Q: What is the target, and where does the binder sit?

A: It is a DUF1795 domain-containing protein from Methylobacterium. The site spans several strands, their neighbouring loops and a helical stretch. Structures and outcomes are computed, not measured, so every verdict on binding is a prediction from a modelled interface.

Q: The target sequence is: MPMSRSSRGGLPILVTGMLLCGPASAGSPVQHYSNDRFGFSVDLPAELIAEPPPDNGDGQAFHAPDNTLRVTVSGLNNALDQTLTDFIASDRARCRHQPPDYLLERPDRIVFSCMTADGILYQKTIRSGRGTDTAFVSLRIRYPASEKARWQAAVVTASNTFRILASARER

The starting minibinder, 71 residues long, is: MDEKVILKFLKALLLFLEEQRNSVTKDNAGSNVYPVYEDLIPEEYRKDFKEALKNGDFDKAIEILKEIISQ

The two are predicted to dock like this:
């Protein structure tokens, strides 16, 4: 009994499905940012404009040409010996409601998202290093709630690619 | 708490605030990164120090902290 599937089960064996490298696997164009001071990287929409870099080299700010998306990536040495929860407390305090609308807690990272006075905040913060030489690296993305559908894919890509480089984890 | 231990924490807090002032995050003016070590701030400075941090006035907070440490 042949299967009545809509897919072409009778396709010739000579038709090799190269499903791994199609144009559909190419997302929106991205730019790659790496920070040498704190050893992290992220992929962001290629259209974002990098703002003047800070004097201390702790990160980079970006904005969309129309200012509907702002991204800041940064590192900070844990001079105060804070926990992840302590470190992000001031960012979470900007949320209109507690707990945040989205919250993911892991031993070495926290992700949250909420409405603030300035629109939606999405934040991912990762603890880097070991023992007394820890640092925190943060991805902060801000956009108006009306722009959520437009920027959703970029937020997912940035969050998934925001990572500590191997050299930073050895510190 | 020992006065020497308190002074060490105040100096670490000063370094922390100096980093935040020069940070790429300085334009995120509502970012209150102060995990309140309120009891370590002498009582006569607490109101002004908290207000400076609440307003994102890192220069004022740093000046207050330097005054405390210099005593």
């Amino acid at each position: 009994m042949p299967m009545s599937r809509s897919s072409r089960g009778g396709l010739p064996i000579l038709v090799t499905g190269m499903l791994l490298c199609g144009p559909a696997s190419a997302g929106s164009p991205v730019q790659h940012y790496s920070n040498d001071r704190f050893g992290f990287s992220v992929d962001l929409p290629a259209e974002l404009i990098a703002e003047p870099p800070p004097d201390n080299g702790d990160g980079q700010a970006f904005h969309a040409p129309d200012n509907t998306l702002r991204v800041t990536v940064s590192g900070l040495n844990n001079a105060l010996d804070q926990t992840l929860t302590d470190f992000i407390a001031s960012d979470r305090a900007r949320c209109r409601h507690q707990p945040p609308d989205y919250l993911l807690e892991r031993p070495d990272r926290i992700v949250f998202s909420c409405m603030t006075a300035d629109g939606i905040l999405y934040q991912k913060t990762i603890r880097s290093g070991r023992g007394t030489d820890t640092a925190f690296v943060s991805l902060r993305i801000r956009y108006p709630a009306s722009e959520k559908a437009r920027w959703q894919a970029a937020v997912v890509t940035a969050s998934n690619t925001f990572r500590i480089l191997a050299s930073a984890r050895e510190r | 708490m020992d006065e020497k231990v308190i002074l060490k924490f105040l100096k670490a807090l000063l370094l922390f605030l100096e980093e935040q002032r020069n940070s790429v995050t300085k334009d995120n003016a509502g970012s209150n990164v102060y995990p309140v070590y309120e009891d370590l701030i002498p009582e006569e400075y607490r109101k002004d120090f908290k207000e400076a941090l609440k307003n994102g006035d890192f220069d004022k907070a740093i000046e207050i902290l330097k005054e405390i440490i210099s005593q």

With that as the baseline, what does E19→M do in the binder's first helix?

A: Computed binding goes down sharply. E19 forms a salt bridge with target R37, which neutral methionine cannot make, and the variant has no reliable placement. The charge pair probably matters, and E19 stays.

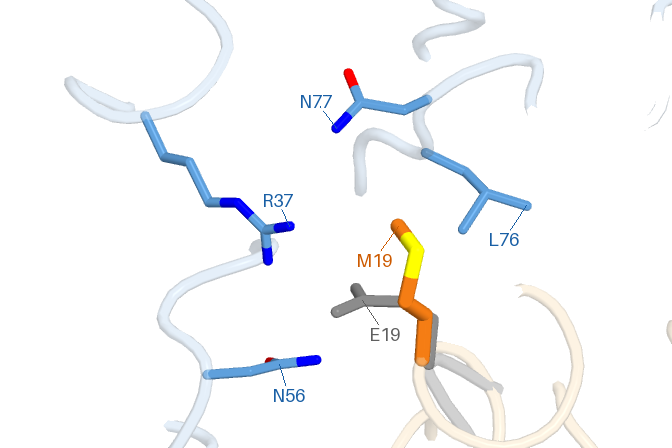
E19→M overlaid on the earlier pose, with the old side chain gray, the new one orange, and target R37, N56, L76 and N77 blue. These views use one predicted model apiece and draw its polar contacts as dashes; only those that persist from model to model count as bonds in the text.

Q: What about N22→H/N28→D, in that helix and the following loop?

A: Computed binding is about level, so the baseline stands. Histidine rests against target N56 as asparagine does. D28 adds a salt bridge to target R94, and binder N32 a hydrogen bond to target S90, without evident net benefit.

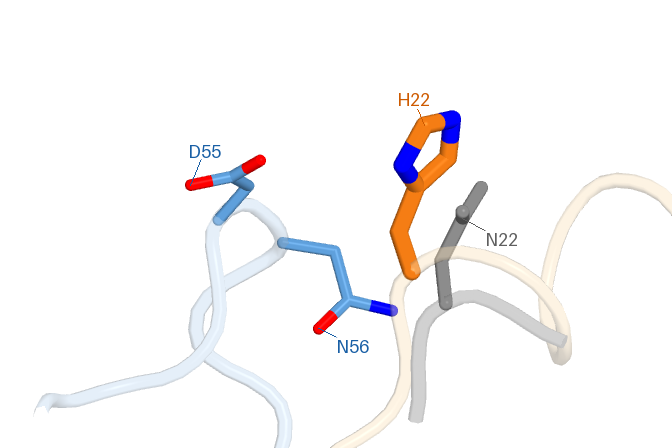
N22→H beside target D55 and N56.

Q: And F16→T, in the first helix?

A: The modelled interface improves greatly, making this the baseline. Phenylalanine touches target L76 and L80, while threonine touches only L80. Binder A12 now meets target A79, though binder N32 loses its packing against S90. The smaller side chain may let the helix settle better.

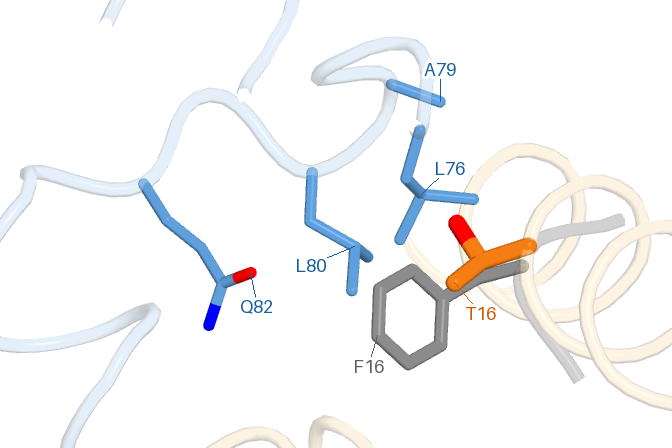
F16→T among target L76, A79, L80 and Q82.

Q: How does the loop replacement V24→L fare?

A: It brings a large predicted loss. Valine nestles among target P54, D58, G59, Q60, A61 and T72, its backbone hydrogen-bonded to D58. With leucine, the binder cannot be placed with confidence, suggesting a pocket too tight for a longer side chain.

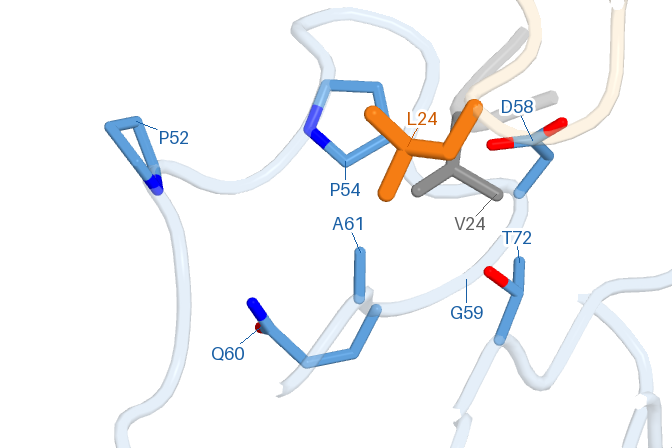
V24→L with target P54, D58, A61 and T72.

Q: What comes of S23→A/N28→K, both in the loop?

A: Computed binding goes down. Alanine lacks the hydroxyl for bonding to target D58, and binder N22 loses its backbone hydrogen bond to target N56. K28 only grazes target R94, a like charge. Either replacement could be responsible.

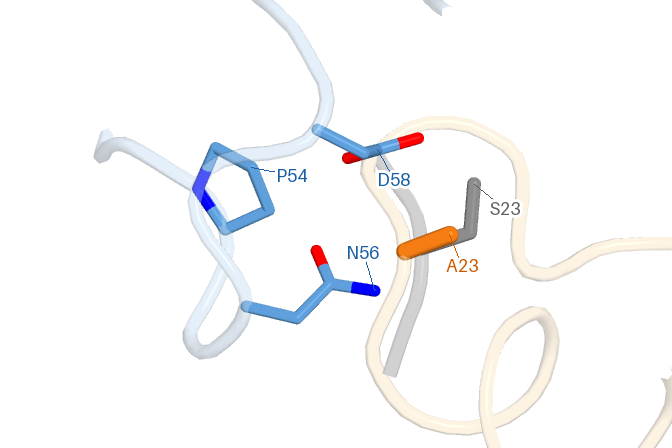
S23→A near target P54, N56 and D58.

Q: What does L15→E do on the first helix?

A: It is predicted to be tolerated, with little change, and is not kept. Leucine has no steady partner, whereas glutamate reaches target A79, and binder N32 gains contact with target F87. These additions seem to count for little.

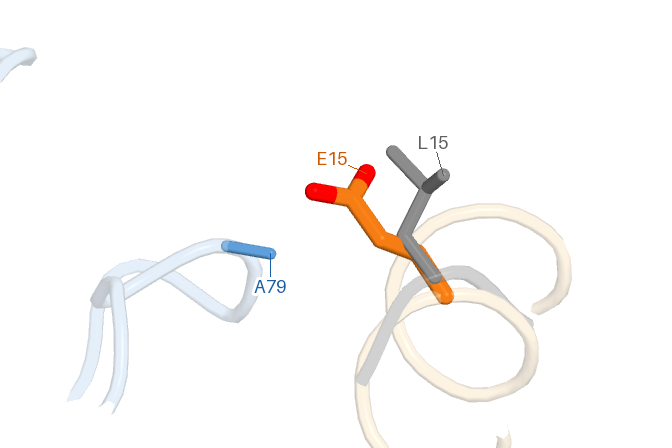
L15→E next to target A79.

Q: And T25→N, in the loop?

A: The modelled interface holds roughly steady, so T25 remains. Threonine skims target T72, S74 and R140, while asparagine lies against T72 and R140 and hydrogen-bonds to the latter. That bond may only repay the cost of taking polar groups out of water.

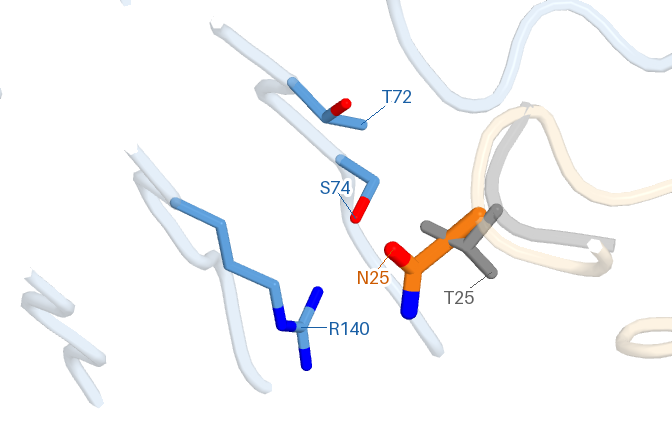
T25→N with target T72, S74 and R140.

Q: What happens with S23→Y/P35→F, in the loop and second helix?

A: The pair is predicted to be very damaging. In the baseline, S23 bonds to target D58 and P35 brushes target Q82; the variant finds no dependable pose. Tyrosine may crowd the site, or losing proline may alter the start of the helix.

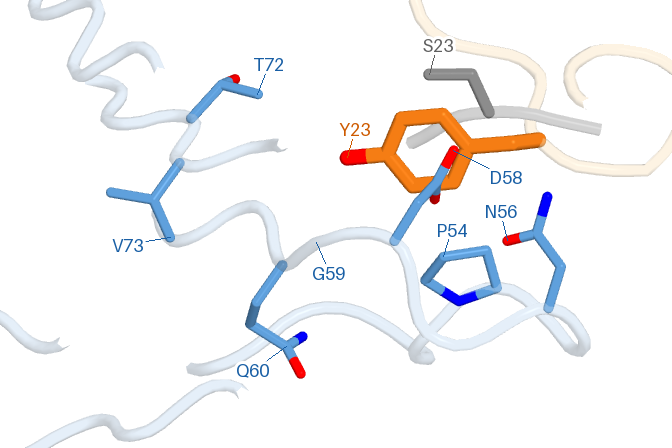
S23→Y amid target P54, N56, D58 and Q60.

Q: How about L15→E/Y34→G, in the first helix and at the loop's end?

A: Computed binding goes up, and both join the baseline. Tyrosine scarcely reaches target Q82, but glycine bonds to it through the backbone. Binder Q20, A29 and G30 gain contacts with target L76, R140 and D91 respectively. E15 only grazes target A79 and changes little alone, so glycine is the likelier cause, perhaps by letting the loop bend closer.

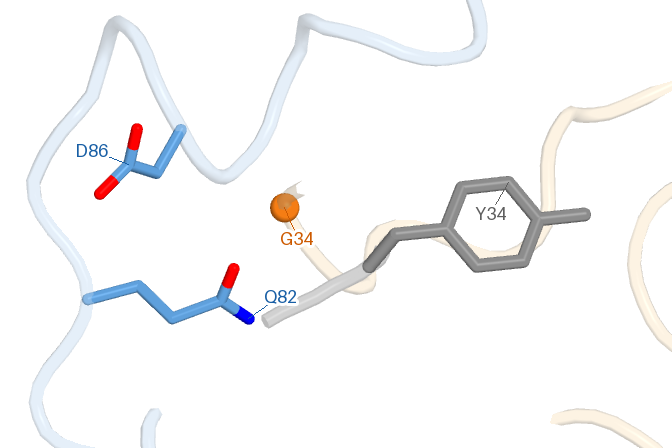
Y34→G near target Q82 and D86, with the old binder overlaid on the new pose.

Q: What does S31→G do in the same loop?

A: The modelled interface deteriorates. The backbone bond from position 31 to target S90 survives, and binder Y37 gains a bond to target L80, but binder A29, G30 and N32 lose contacts with target R140, D91 and S90. Glycine here may loosen the loop.

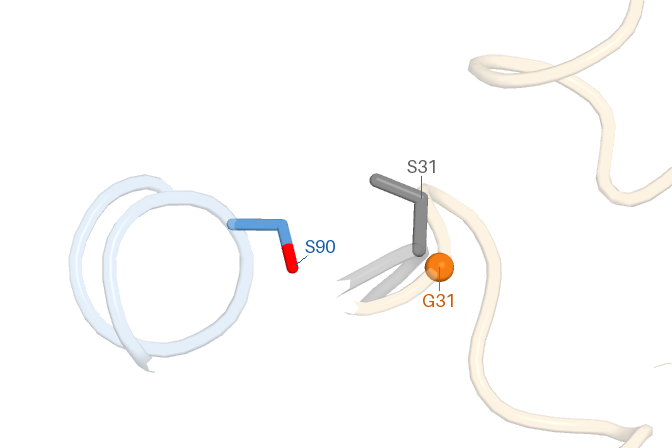
S31→G beside target S90.

Q: And the round with T16→Y/G34→N?

A: Computed binding drops steeply. Tyrosine touches target L76 and L80, as phenylalanine does, while binder F9, A12 and Q20 lose their packing. N34 gives up the backbone bond to target Q82. Both positions seem to prefer small residues, though this round cannot divide the blame.

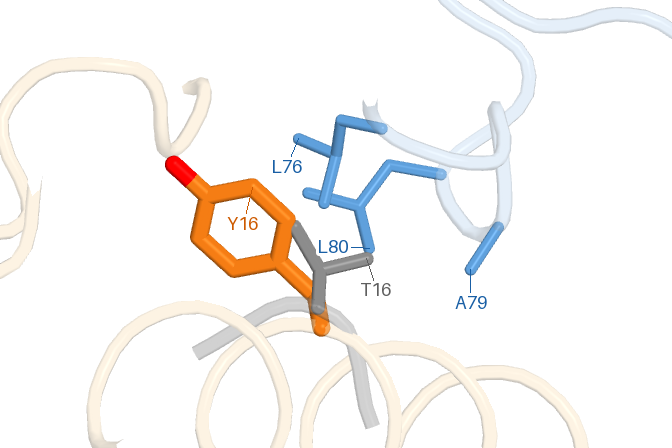
T16→Y with target L76, A79 and L80.

Q: What is the outcome of V24→Q?

A: A large predicted loss follows, with no trustworthy pose. Glutamine is longer and more polar than the valine tucked between target P54, A61 and T72. Since hydrophobic leucine also fares badly, size and shape are the likelier constraint.

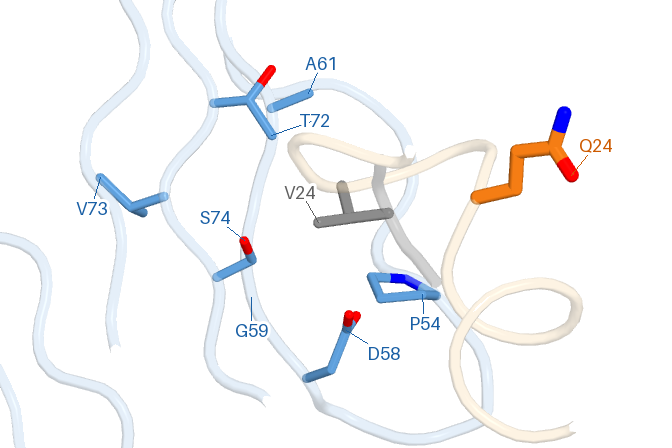
V24→Q overlaid on the earlier pose, among target P54, D58, A61 and T72.

Q: What about N22→Y, at the first helix's end?

A: The modelled interface deteriorates markedly. Tyrosine leans on target N56, but the backbone hydrogen bond to it disappears. Binder A29, G30 and S31 also lose contacts, so the ring may displace the loop that follows.

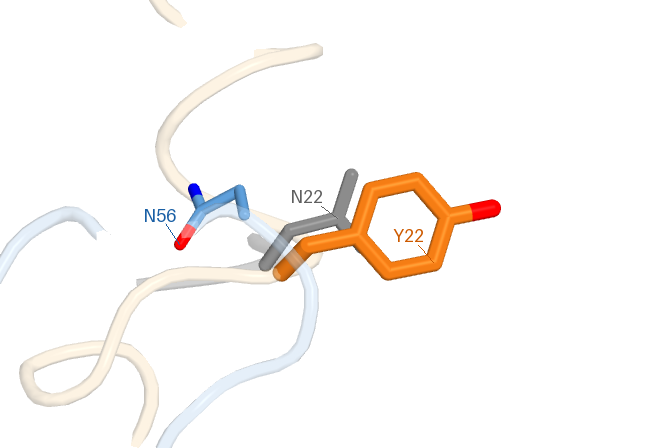
N22→Y beside target N56.

Q: How does F9→S/V36→E fare, with one replacement in each helix?

A: Computed binding falls a long way. Serine loses phenylalanine's hydrophobic contact with target L80. V36 lies at the fringe of target D86, which might repel a glutamate, and E36 finds no steady partner. Binder A29 and G30 lose contacts too, and the two replacements' effects cannot be separated.

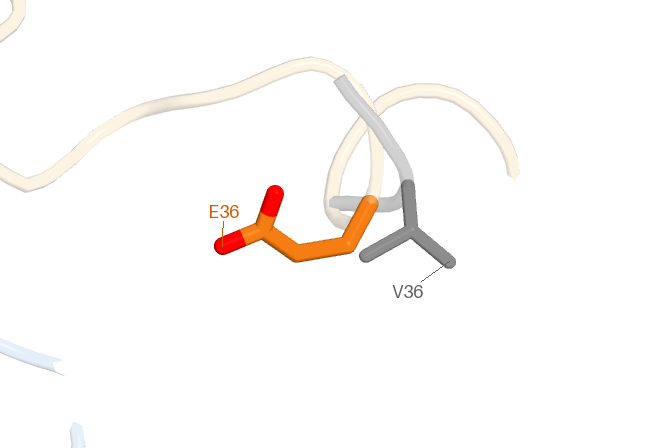
V36→E, with the old binder overlaid on the new pose and no target residue near enough to draw.

Q: And N32→M, in the loop?

A: It is predicted to be highly damaging. In this baseline, asparagine hydrogen-bonds to target D91, R140 and the backbone of F87, while its own backbone bonds to target Q82 and S90. Methionine merely brushes S90, and binder Q20, A29 and G30 lose contacts. The amide probably organizes this polar network.

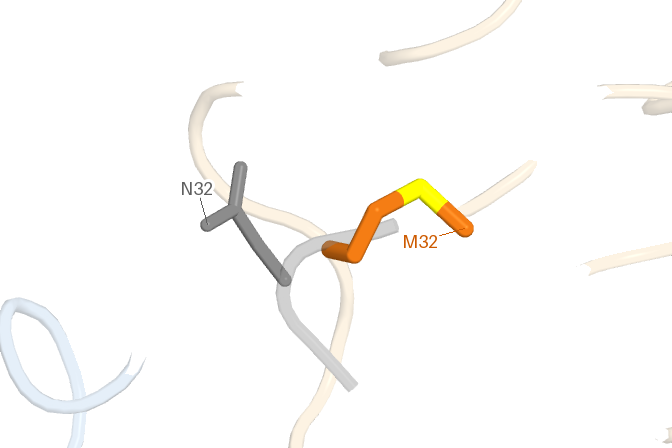
N32→M, with the old binder laid over the new pose and no target residue within drawing range.

Q: What does E15→D/E19→K do to the first helix?

A: The predicted loss is large. D15 gives up only a faint touch on target A79, whereas K19 loses the salt bridge to target R37 and the packing against L76. Charge reversal is the likelier culprit, in line with E19→M, although it is not isolated here.

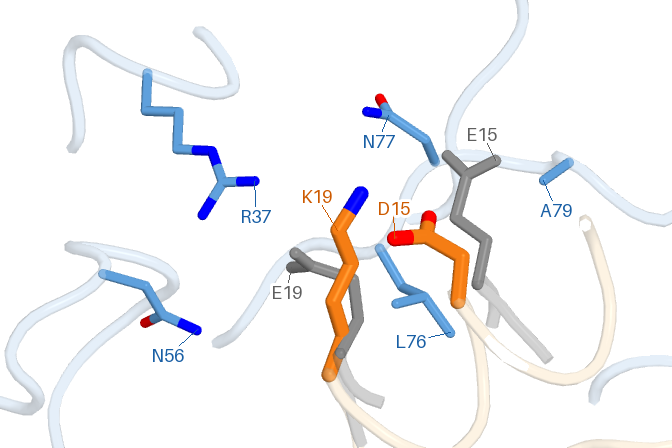
E15→D/E19→K with target R37, N56, L76, N77 and A79.

Q: And Q20→V, on the same helix?

A: Computed binding goes down. Glutamine lies against target L76, while valine makes no lasting contact, perhaps because it is too short. Binder A29 also loses target R94 and R140, and binder N32 its bond to target Q82.

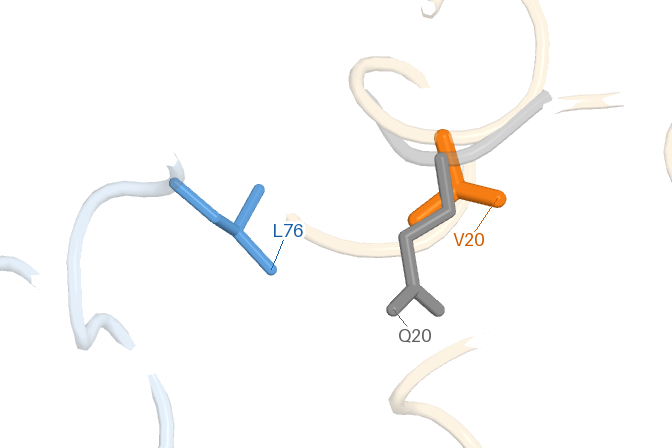
Q20→V near target L76.

Q: What comes of E15→R/N28→D, in the first helix and loop?

A: The pair is predicted to be advantageous and enters the baseline. R15, like glutamate, hardly meets target A79. D28 keeps the backbone bonds to target R94 and R142 and adds packing and a salt bridge with target R70. An acid plausibly suits this arginine-rich patch, but neither replacement is tested alone, and N22→H/N28→D makes little difference on the starting design.

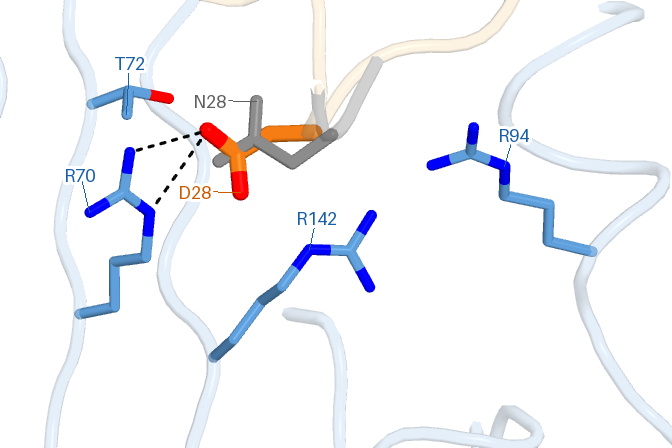
N28→D among target R70, T72, R94 and R142.

Q: Which design is best overall?

A: This last baseline, which differs from the start by L15→R/F16→T/N28→D/Y34→G. Its computed binding is far better, and its interface is confidently predicted. Its sequence is: MDEKVILKFLKALLRTLEEQRNSVTKDDAGSNVGPVYEDLIPEEYRKDFKEALKNGDFDKAIEILKEIISQ

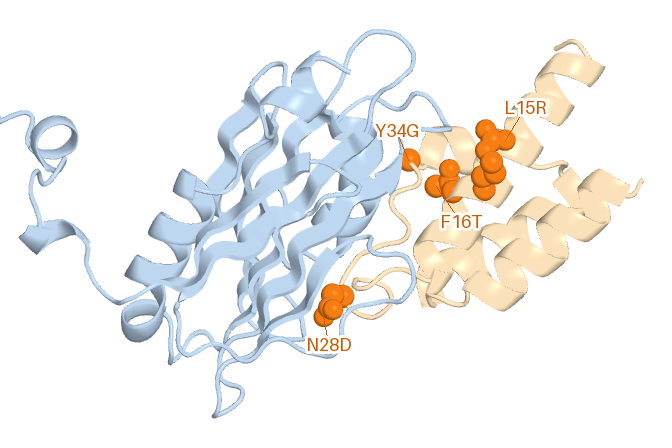
The final complex, with the target pale blue, the binder pale orange and side chains that differ from the start as orange spheres.

Q: So what does this target want from a binder?

A: Along the first helix, the predictions favor hydrophobic F9 and L13 and a small T16 against target L80, with Q20 reaching target L76 and acidic E19 paired with target R37. Next, they favor N22 and S23 bonding to target N56 and D58, and compact V24 in its pocket. Further along the loop, they favor S31, the amide of N32 and glycine at 34 for hydrogen bonds around the target's helix, and possibly an acid at 28 facing target R70.

They disfavor aromatic rings at binder position 16, tyrosine at 22, longer side chains at 24, glycine at 31, and losing the acid at 19 or the amide at 32.